Reading a nanobody interface with a phage tail assembly protein

The target, a phage tail assembly protein from Enterocloster or possibly one domain of it: MGDKTQNETKKESSEAKKDWKIITLKKPVEYQGMEVKEIDLGKLEDLTAQDMNNAYDTYYALGGNRQIMQESTLLFAQIMAAQVTGYQIEVFERMGAKDAMCLKNRVYRFFFLEE

The starting binder, a nanobody: QVQLQESGGGLVQAGGSLRLSCAASGSTGPIFQAGWYRQAPGKQREFVAISTFVTTRYAGSVKGRFTISRDNAKNTVYLQMNSLEPEDTAVYYCNVLIGARSYWGQGTQVTVSA

Backbone model:
Amino acid sequence: MGDKTQNETKKESSEAKKDWKIITLKKPVEYQGMEVKEIDLGKLEDLTAQDMNNAYDTYYALGGNRQIMQESTLLFAQIMAAQVTGYQIEVFERMGAKDAMCLKNRVYRFFFLEE
Amino acid sequence: QVQLQESGGGLVQAGGSLRLSCAASGSTGPIFQAGWYRQAPGKQREFVAISTFVTTRYAGSVKGRFTISRDNAKNTVYLQMNSLEPEDTAVYYCNVLIGARSYWGQGTQVTVSA
């Protein structure tokens, strides 16, 4: 029978309190008249295998290093963040270094360390 | 190397509709992100809409009235603008990230009369 409790827990977590998928930037980014203070990675949950294939193609098009696991790189995390937030990738390129490393770690956590 | 051709602008009465197109030529590879921005006289350029492979995002002022879409086979991005208001009057610019670079169109004028 459907996971009513799981769905309700998910909804409550989204509405009541931000979790680790929400990154509050230490240094907000201004780009094209927008000030970005927060990166919401919640739509990582909506990714499909096709989305992952598109991300791999994008990684190579943007000059990603072919000799390492791309999922461990900052560039990959920036690609995933741009895809799921709808912010232009330039926003993620302008992040302060600590915020960028946080982004990298949170994307990695989603794919490899969570359930 | 990549050239963007915007079209579909013009003059329309309030409540009307227009469909903007932005065709990319001169390069291979998929469009990673595609979006629309606008600049009214005396104002800063502002975000309108963006489409990725995963999601779309809209400025609050256009949500529910404007729809971004794309035809990957034609490397073309569209903005369907419904229920137009005089405040939508602006030069509209498309922006695409294709290959390793971000490109901007030259702009197309949209004028909405009362």
């Amino acid at each position: 029978m459907g996971d009513k409790t799981q769905n309700e827990t998910k909804k409550e977590s989204s509405e009541a309190k931000k979790d680790w998928k929400i990154i509050t930037l230490k240094k907000p980014v201004e780009y094209q008249g927008m000030e970005v203070k927060e990166i919401d990675l919640g739509k990582l949950e909506d990714l499909t295998a096709q989305d992952m294939n598109n991300a791999y193609d994008t990684y190579y098009a943007l000059g990603g290093n072919r000799q390492i696991m791309q999922e461990s790189t900052l560039l990959f995390a920036q690609i995933m963040a741009a895809q799921v937030t709808g912010y232009q990738i330039e926003v993620f390129e302008r992040m302060g270094a600590k915020d960028a490393m946080c982004l990298k770690n949170r994307v990695y956590r989603f794919f490899f360390l969570e359930e | 190397q990549v050239q963007l051709q915007e079209s579909g602008g013009g003059l329309v009465q309030a409540g009307g509709s227009l469909r903007l197109s932005c065709a990319a030529s001169g390069s291979t590879g998929p469009i990673f992100q595609a979006g629309w921005y606008r600049q009214a006289p005396g104002k800063q350029r502002e975000f309108v809409a963006i489409s990725t492979f995963v999601t779309t995002r809209y400025a609050g002022s256009v949500k529910g009235r404007f729809t971004i879409s794309r035809d990957n086979a034609k490397n073309t991005v569209y903005l369907q603008m419904n229920s137009l208001e005089p405040e939508d009057t602006a030069v509209y610019y498309c922006n695409v990230l294709i290959g390793a670079r971000s490109y901007w169109g030259q702009g197309t004028q949209v004028t909405v009369s009362a």

All structures here, and the direction of every change in binding, are computed predictions that no measurement has confirmed. Numbering is sequential along each chain and follows no antibody scheme.

The site centers on target residues 79 to 90, which run from a helix through a loop into another helix. In the binder's CDR1, F32 lies on a largely nonpolar patch and Q33 hydrogen-bonds to the target backbone. CDR2 covers target Q83 to Q88, CDR3 reaches target Q88 to E90, and the framework also meets target Q32, M34 and Q88. Each round mutates the current lead, initially the starting design, and is compared with it.

Round 1 changes F to L at position 32 and L to I at position 97. Binder F32 rests against target T58, I79, A82, Q83 and I89, and binder L97 also touches that I89. Predicted affinity falls sharply, and no reliable pose emerges. Leucine may underfill the patch, but either mutation could be responsible.

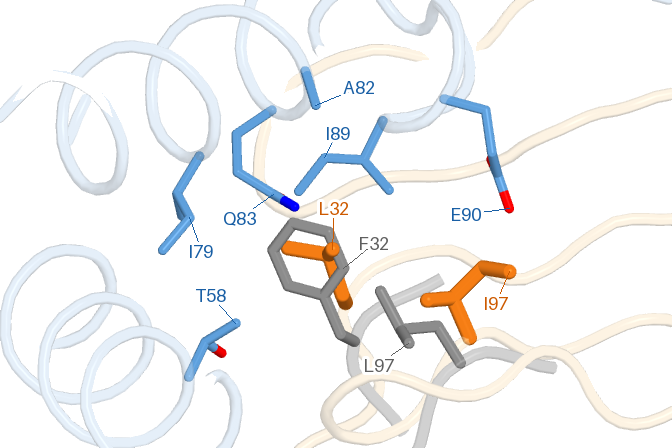
F to L at 32 and L to I at 97 near target T58, I79 and I89, with old side chains gray, new ones orange and target residues blue. Each close-up shows one of several predicted models, with close polar atoms joined by dashes; the text follows the consensus of the predictions, so the two can differ.

Round 2 combines F to I at position 53 with L to I at position 97. Binder F53 lies against target N54 and Q83, its backbone hydrogen-bonding to the latter, while binder L97 meets target I89. The pair is predicted to impair binding. The new contacts are uncertain, though beta-branched side chains may fit these surfaces poorly.

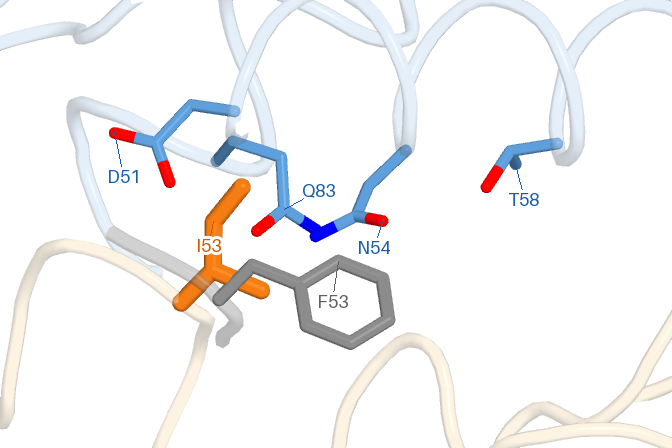
F to I at 53 near target N54 and Q83.

Round 3 makes R to K at position 57 and S to G at position 102. The arginine lies along target G86 and Y87, and the serine hydrogen-bonds to target E90. Predicted binding is greatly reduced, with no dependable placement of the binder. Lysine keeps the charge, so the missing guanidinium or serine hydroxyl may matter.

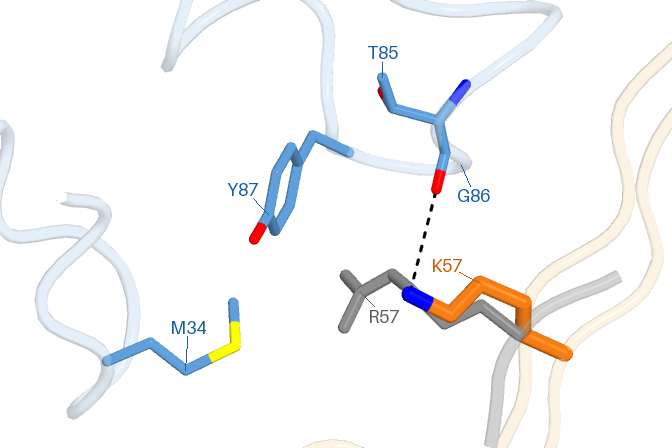
R to K at 57 near target G86 and Y87.

Round 4 brings T to V at position 55 and I to Q at position 98. Binder T55 hydrogen-bonds to target K43 and touches target V84, while binder I98 has no stable contact. Predicted affinity rises, and this becomes the current lead. Valine nestles against both of threonine's partners without the hydrogen bond, and binder T52 loses its bond to the target Q83 side chain. These contacts do not clearly explain the gain or assign it to one mutation.

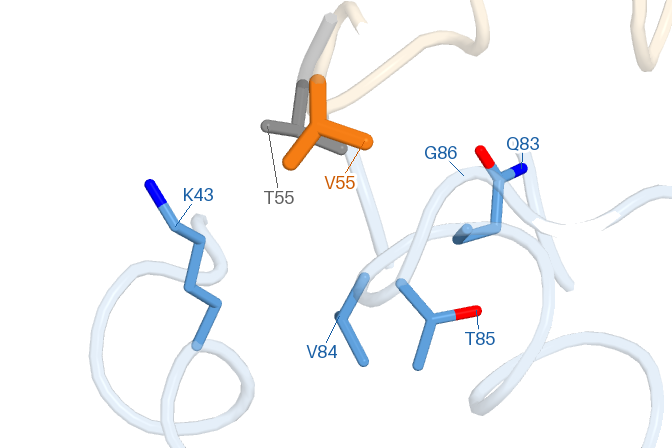
T to V at 55 near target K43 and V84.

Round 5 tries R to V at position 57 and G to N at position 99. Binder R57 covers target G86 and Y87 and now bonds to the G86 backbone, while binder G99 grazes target A61 and L62. The pair is predicted to be strongly deleterious, and the pose is unresolved. Valine cannot supply arginine's side-chain hydrogen bond, and replacing glycine may strain CDR3.

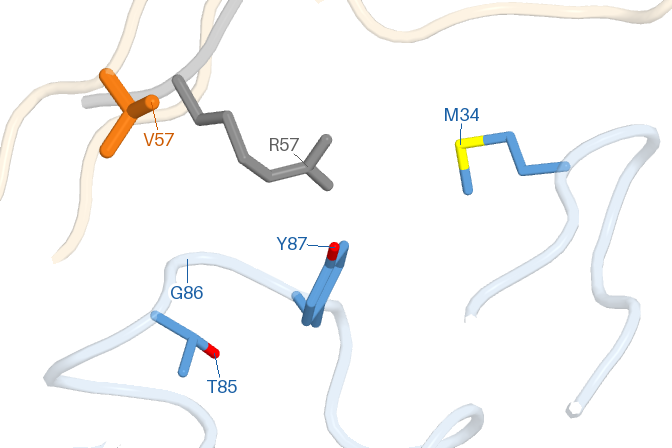
R to V at 57 near target G86 and Y87.

Round 6 changes R to G at position 101, where the arginine has no lasting target contact. This is predicted to improve binding and is carried forward. The glycine just brushes target L62, and binder Q33 gains a hydrogen bond to the backbone of target A82. The benefit is probably indirect, with a more flexible CDR3 letting its neighbors settle.

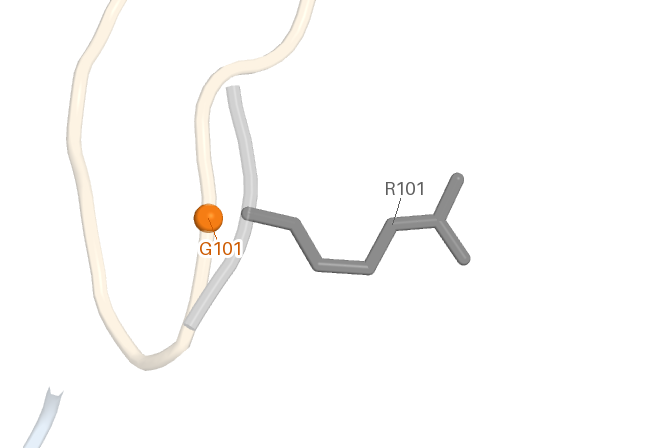
R to G at 101, with no target residue close enough to draw.

Round 7 pairs F to W at position 32 with F to G at position 53. The first ring touches target T58, I79 and Q83, the second target N54 and Q83, and both backbones bond to that Q83. Predicted affinity falls steeply. Tryptophan trades target I79 for I89, glycine only skims target D51, and both backbone bonds disappear. One side chain may be too large and the other too small, though their effects cannot be separated.

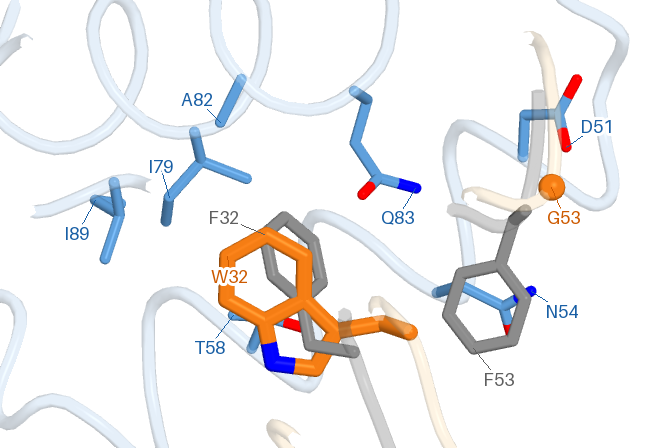
F to W at 32 and F to G at 53 near target N54, T58, I79 and Q83.

Round 8 introduces F to Y at position 53 and S to R at position 102. The old ring meets target N54 and Q83, and the serine bonds to target E90. The mutations are predicted to impair binding severely. No trustworthy pose shows why, but added bulk at either position could outweigh any attraction between arginine and glutamate.

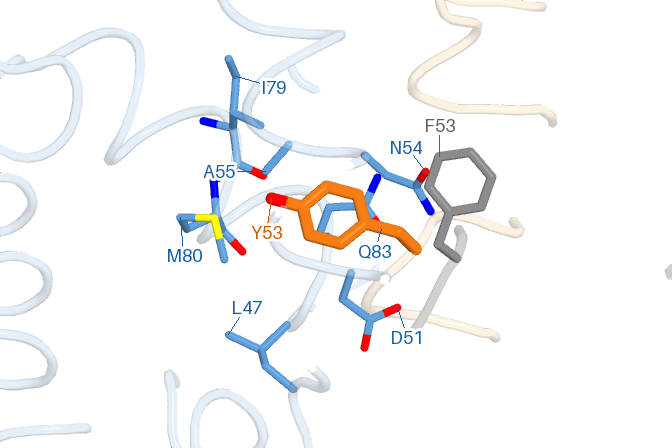
F to Y at 53, laid onto the earlier design's pose, near target D51, N54 and Q83.

Round 9 changes V to Q at position 54, where valine sits against target Q83 and V84. Predicted binding is reduced. Glutamine keeps those contacts, reaches target L47 and hydrogen-bonds to target D51, but binder Q33 and R57 lose their bonds to the backbone of target A82 and G86, respectively. The local gain seems to cost a better fit elsewhere.

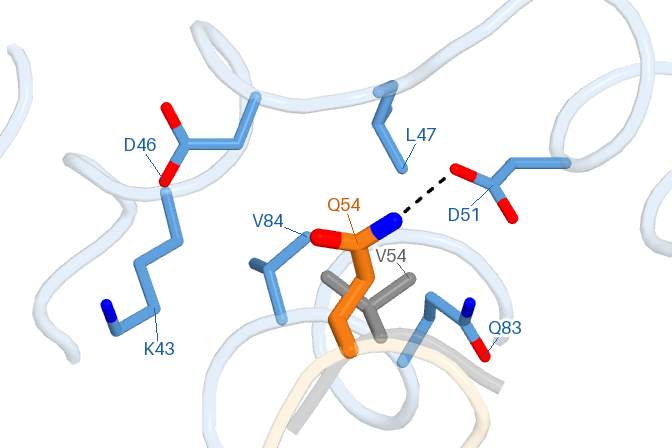
V to Q at 54 near target L47, D51, Q83 and V84.

Round 10 makes S to T at position 102, the hydrogen-bond partner of target E90. The mutation is predicted to be roughly neutral. Threonine keeps the bond and adds packing against the glutamate, suggesting that the hydroxyl matters more than the extra methyl.

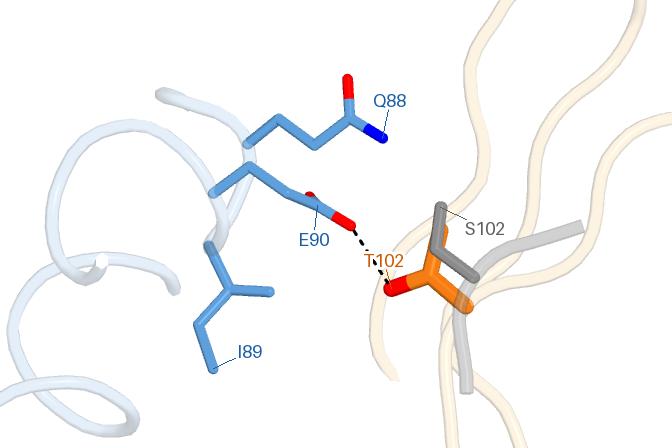
S to T at 102 near target I89 and E90.

Round 11 combines T to H at position 52 with G to M at position 99. The threonine touches target Q83 and bonds to its backbone, and the glycine lightly meets target A61 and L62. Predicted affinity falls a long way, and the binder cannot be placed with confidence. Either larger side chain might crowd the interface.

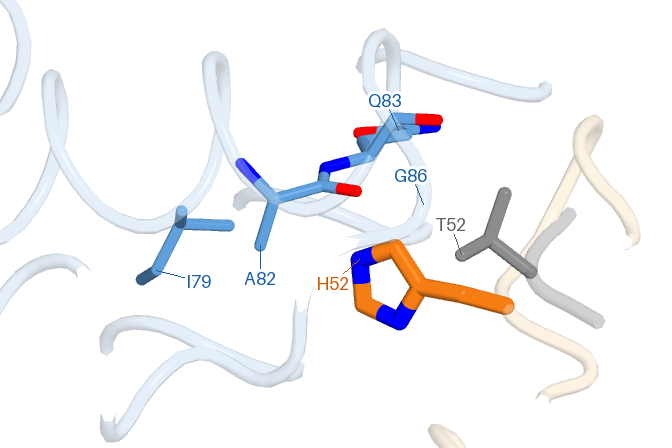
T to H at 52 near target A82, Q83 and G86.

Round 12 tries T to S at position 52 and S to Y at position 102, whose old residues bond to the target Q83 backbone and target E90, respectively. This is predicted to be deleterious. Serine preserves threonine's contacts, while tyrosine leans on target I89 and E90 and bonds to target E93 instead. Binder F32 and V55 gain contacts, but binder V54 leaves target Q83. Tyrosine may be shifting the binder, although serine could share the blame.

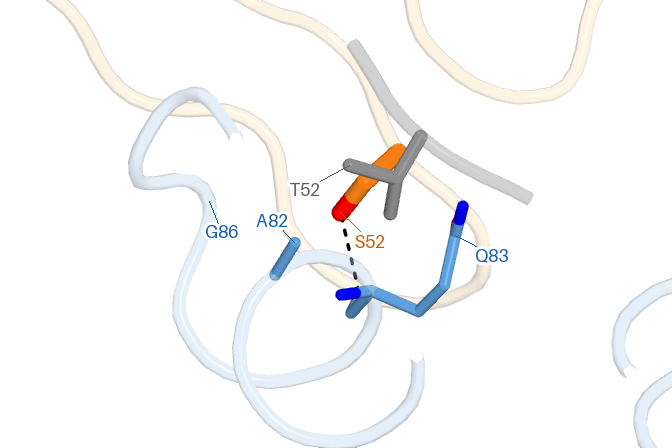
T to S at 52 near target A82, Q83 and G86.

Round 13 brings V to W at position 55 and G to N at position 99. The valine rests on target K43 and V84, and the glycine skims target A61 and L62. Predicted binding is much reduced. Tryptophan adds target T85, asparagine grazes only target A61, and binder F32 picks up target D57. The contacts do not explain the loss. Each pair so far that replaces binder G99 fares badly, hinting that the loop needs glycine there.

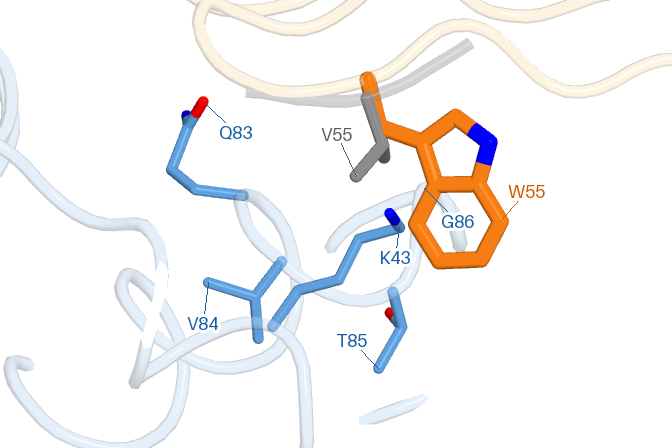
V to W at 55 near target K43, V84 and T85.

Round 14 changes V to T at position 55, restoring the starting residue where valine touches target K43 and V84. Predicted binding is essentially unchanged. Threonine exchanges that packing for a hydrogen bond to target K43, apparently an even trade. The gain in round 4 may therefore owe something to position 98, although the background now differs.

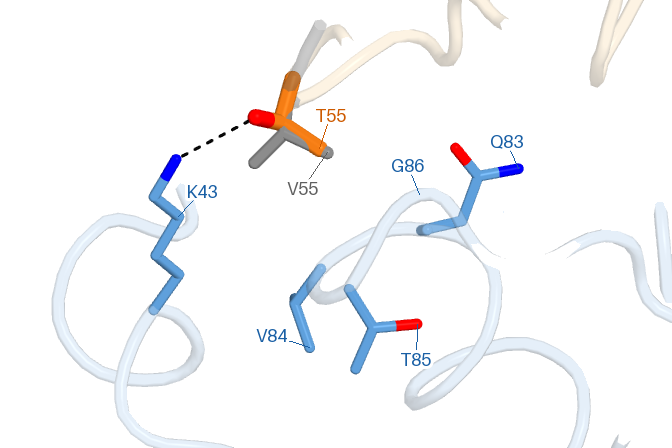
V to T at 55 near target K43 and V84.

Round 15 makes I to L at position 50, which lies over target G86 and Q88. Predicted affinity stays about level, and the current lead is retained. Leucine covers the same residues, though binder F53 loses its packing against target Q83. Either aliphatic shape seems to suit this loop.

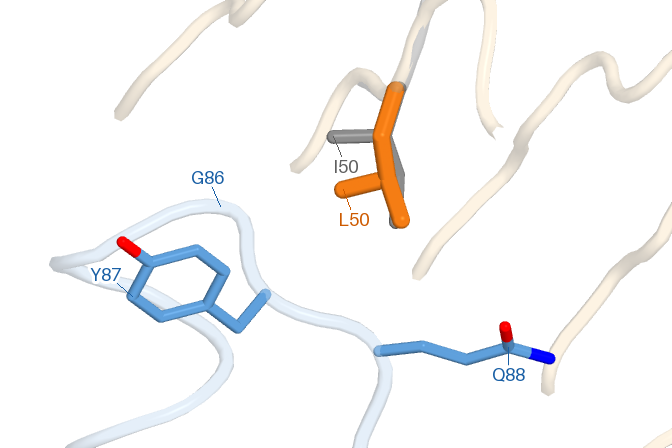
I to L at 50 near target G86, Y87 and Q88.

Round 16 pairs F to H at position 53 with V to T at position 54. The phenylalanine contacts target N54 and Q83, and the valine target Q83 and V84. The pair is predicted to impair binding. Histidine makes only glancing contact with target D51 and Q83, while threonine bonds to that Q83 but leaves target V84. This surface may prefer nonpolar cover despite its polar side chains.

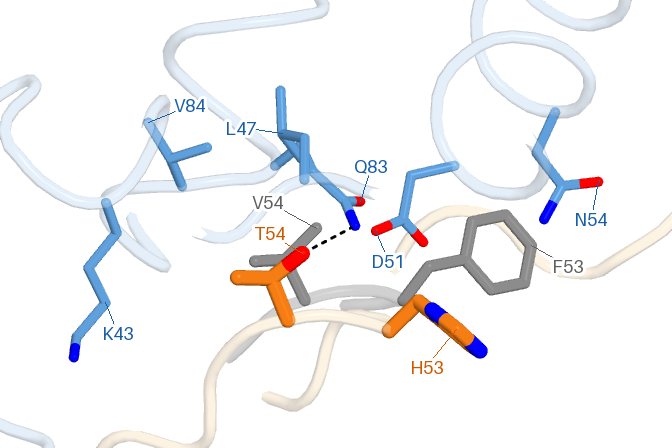
F to H at 53 and V to T at 54 near target D51, N54, Q83 and V84.

Round 17 introduces T to S at position 28 and P to K at position 30, where neither old residue consistently touches the target. The pair is predicted to be beneficial and is kept. Lysine hydrogen-bonds to target N54, while serine has no steady partner. The new bond is a plausible cause, but removing proline or changing position 28 could also help CDR1 settle.

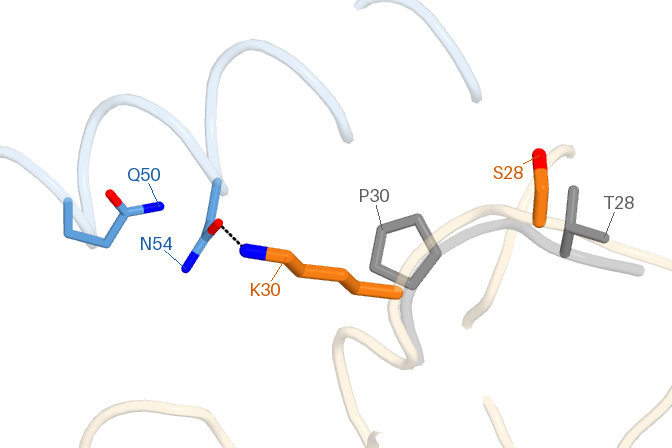
T to S at 28 and P to K at 30, with target Q50 and N54.

The best design overall is the lead from round 17: QVQLQESGGGLVQAGGSLRLSCAASGSSGKIFQAGWYRQAPGKQREFVAISTFVVTRYAGSVKGRFTISRDNAKNTVYLQMNSLEPEDTAVYYCNVLQGAGSYWGQGTQVTVSA

It carries T to S at 28, P to K at 30, T to V at 55, I to Q at 98 and R to G at 101. Its predicted binding is greatly improved over the start, and its interface is modelled with moderate confidence.

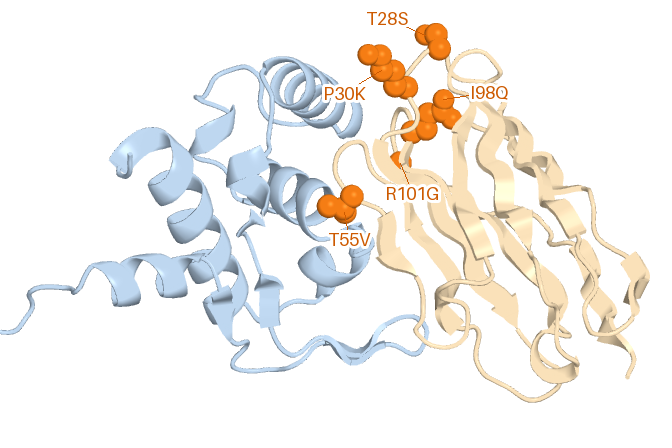
The whole final complex, with the target pale blue, the binder pale orange and side chains that differ from the start as orange spheres.

The predictions favor a binder that covers target Q83 and its neighbors with closely fitting nonpolar side chains: phenylalanine at 32 and 53, valine at 54, isoleucine or leucine at 50, and leucine at 97. Around these, they favor hydrogen bonds from binder Q33, T52 and R57 to the target backbone, a small hydroxyl side chain at 102 for target E90, and probably lysine at 30 for target N54. Binder Y37 and N95 bond to target Q88 but, like binder Q33, are never varied. Position 55 accepts valine or threonine, and glycine is favored at 101 and perhaps 99.

The predictions argue against replacing either phenylalanine, making binder position 54 polar, giving up arginine at 57, or adding much bulk at 52, 55, 99 or 102. Apart from glutamine at 54, these warnings come from paired mutations, so each is tentative for its own position.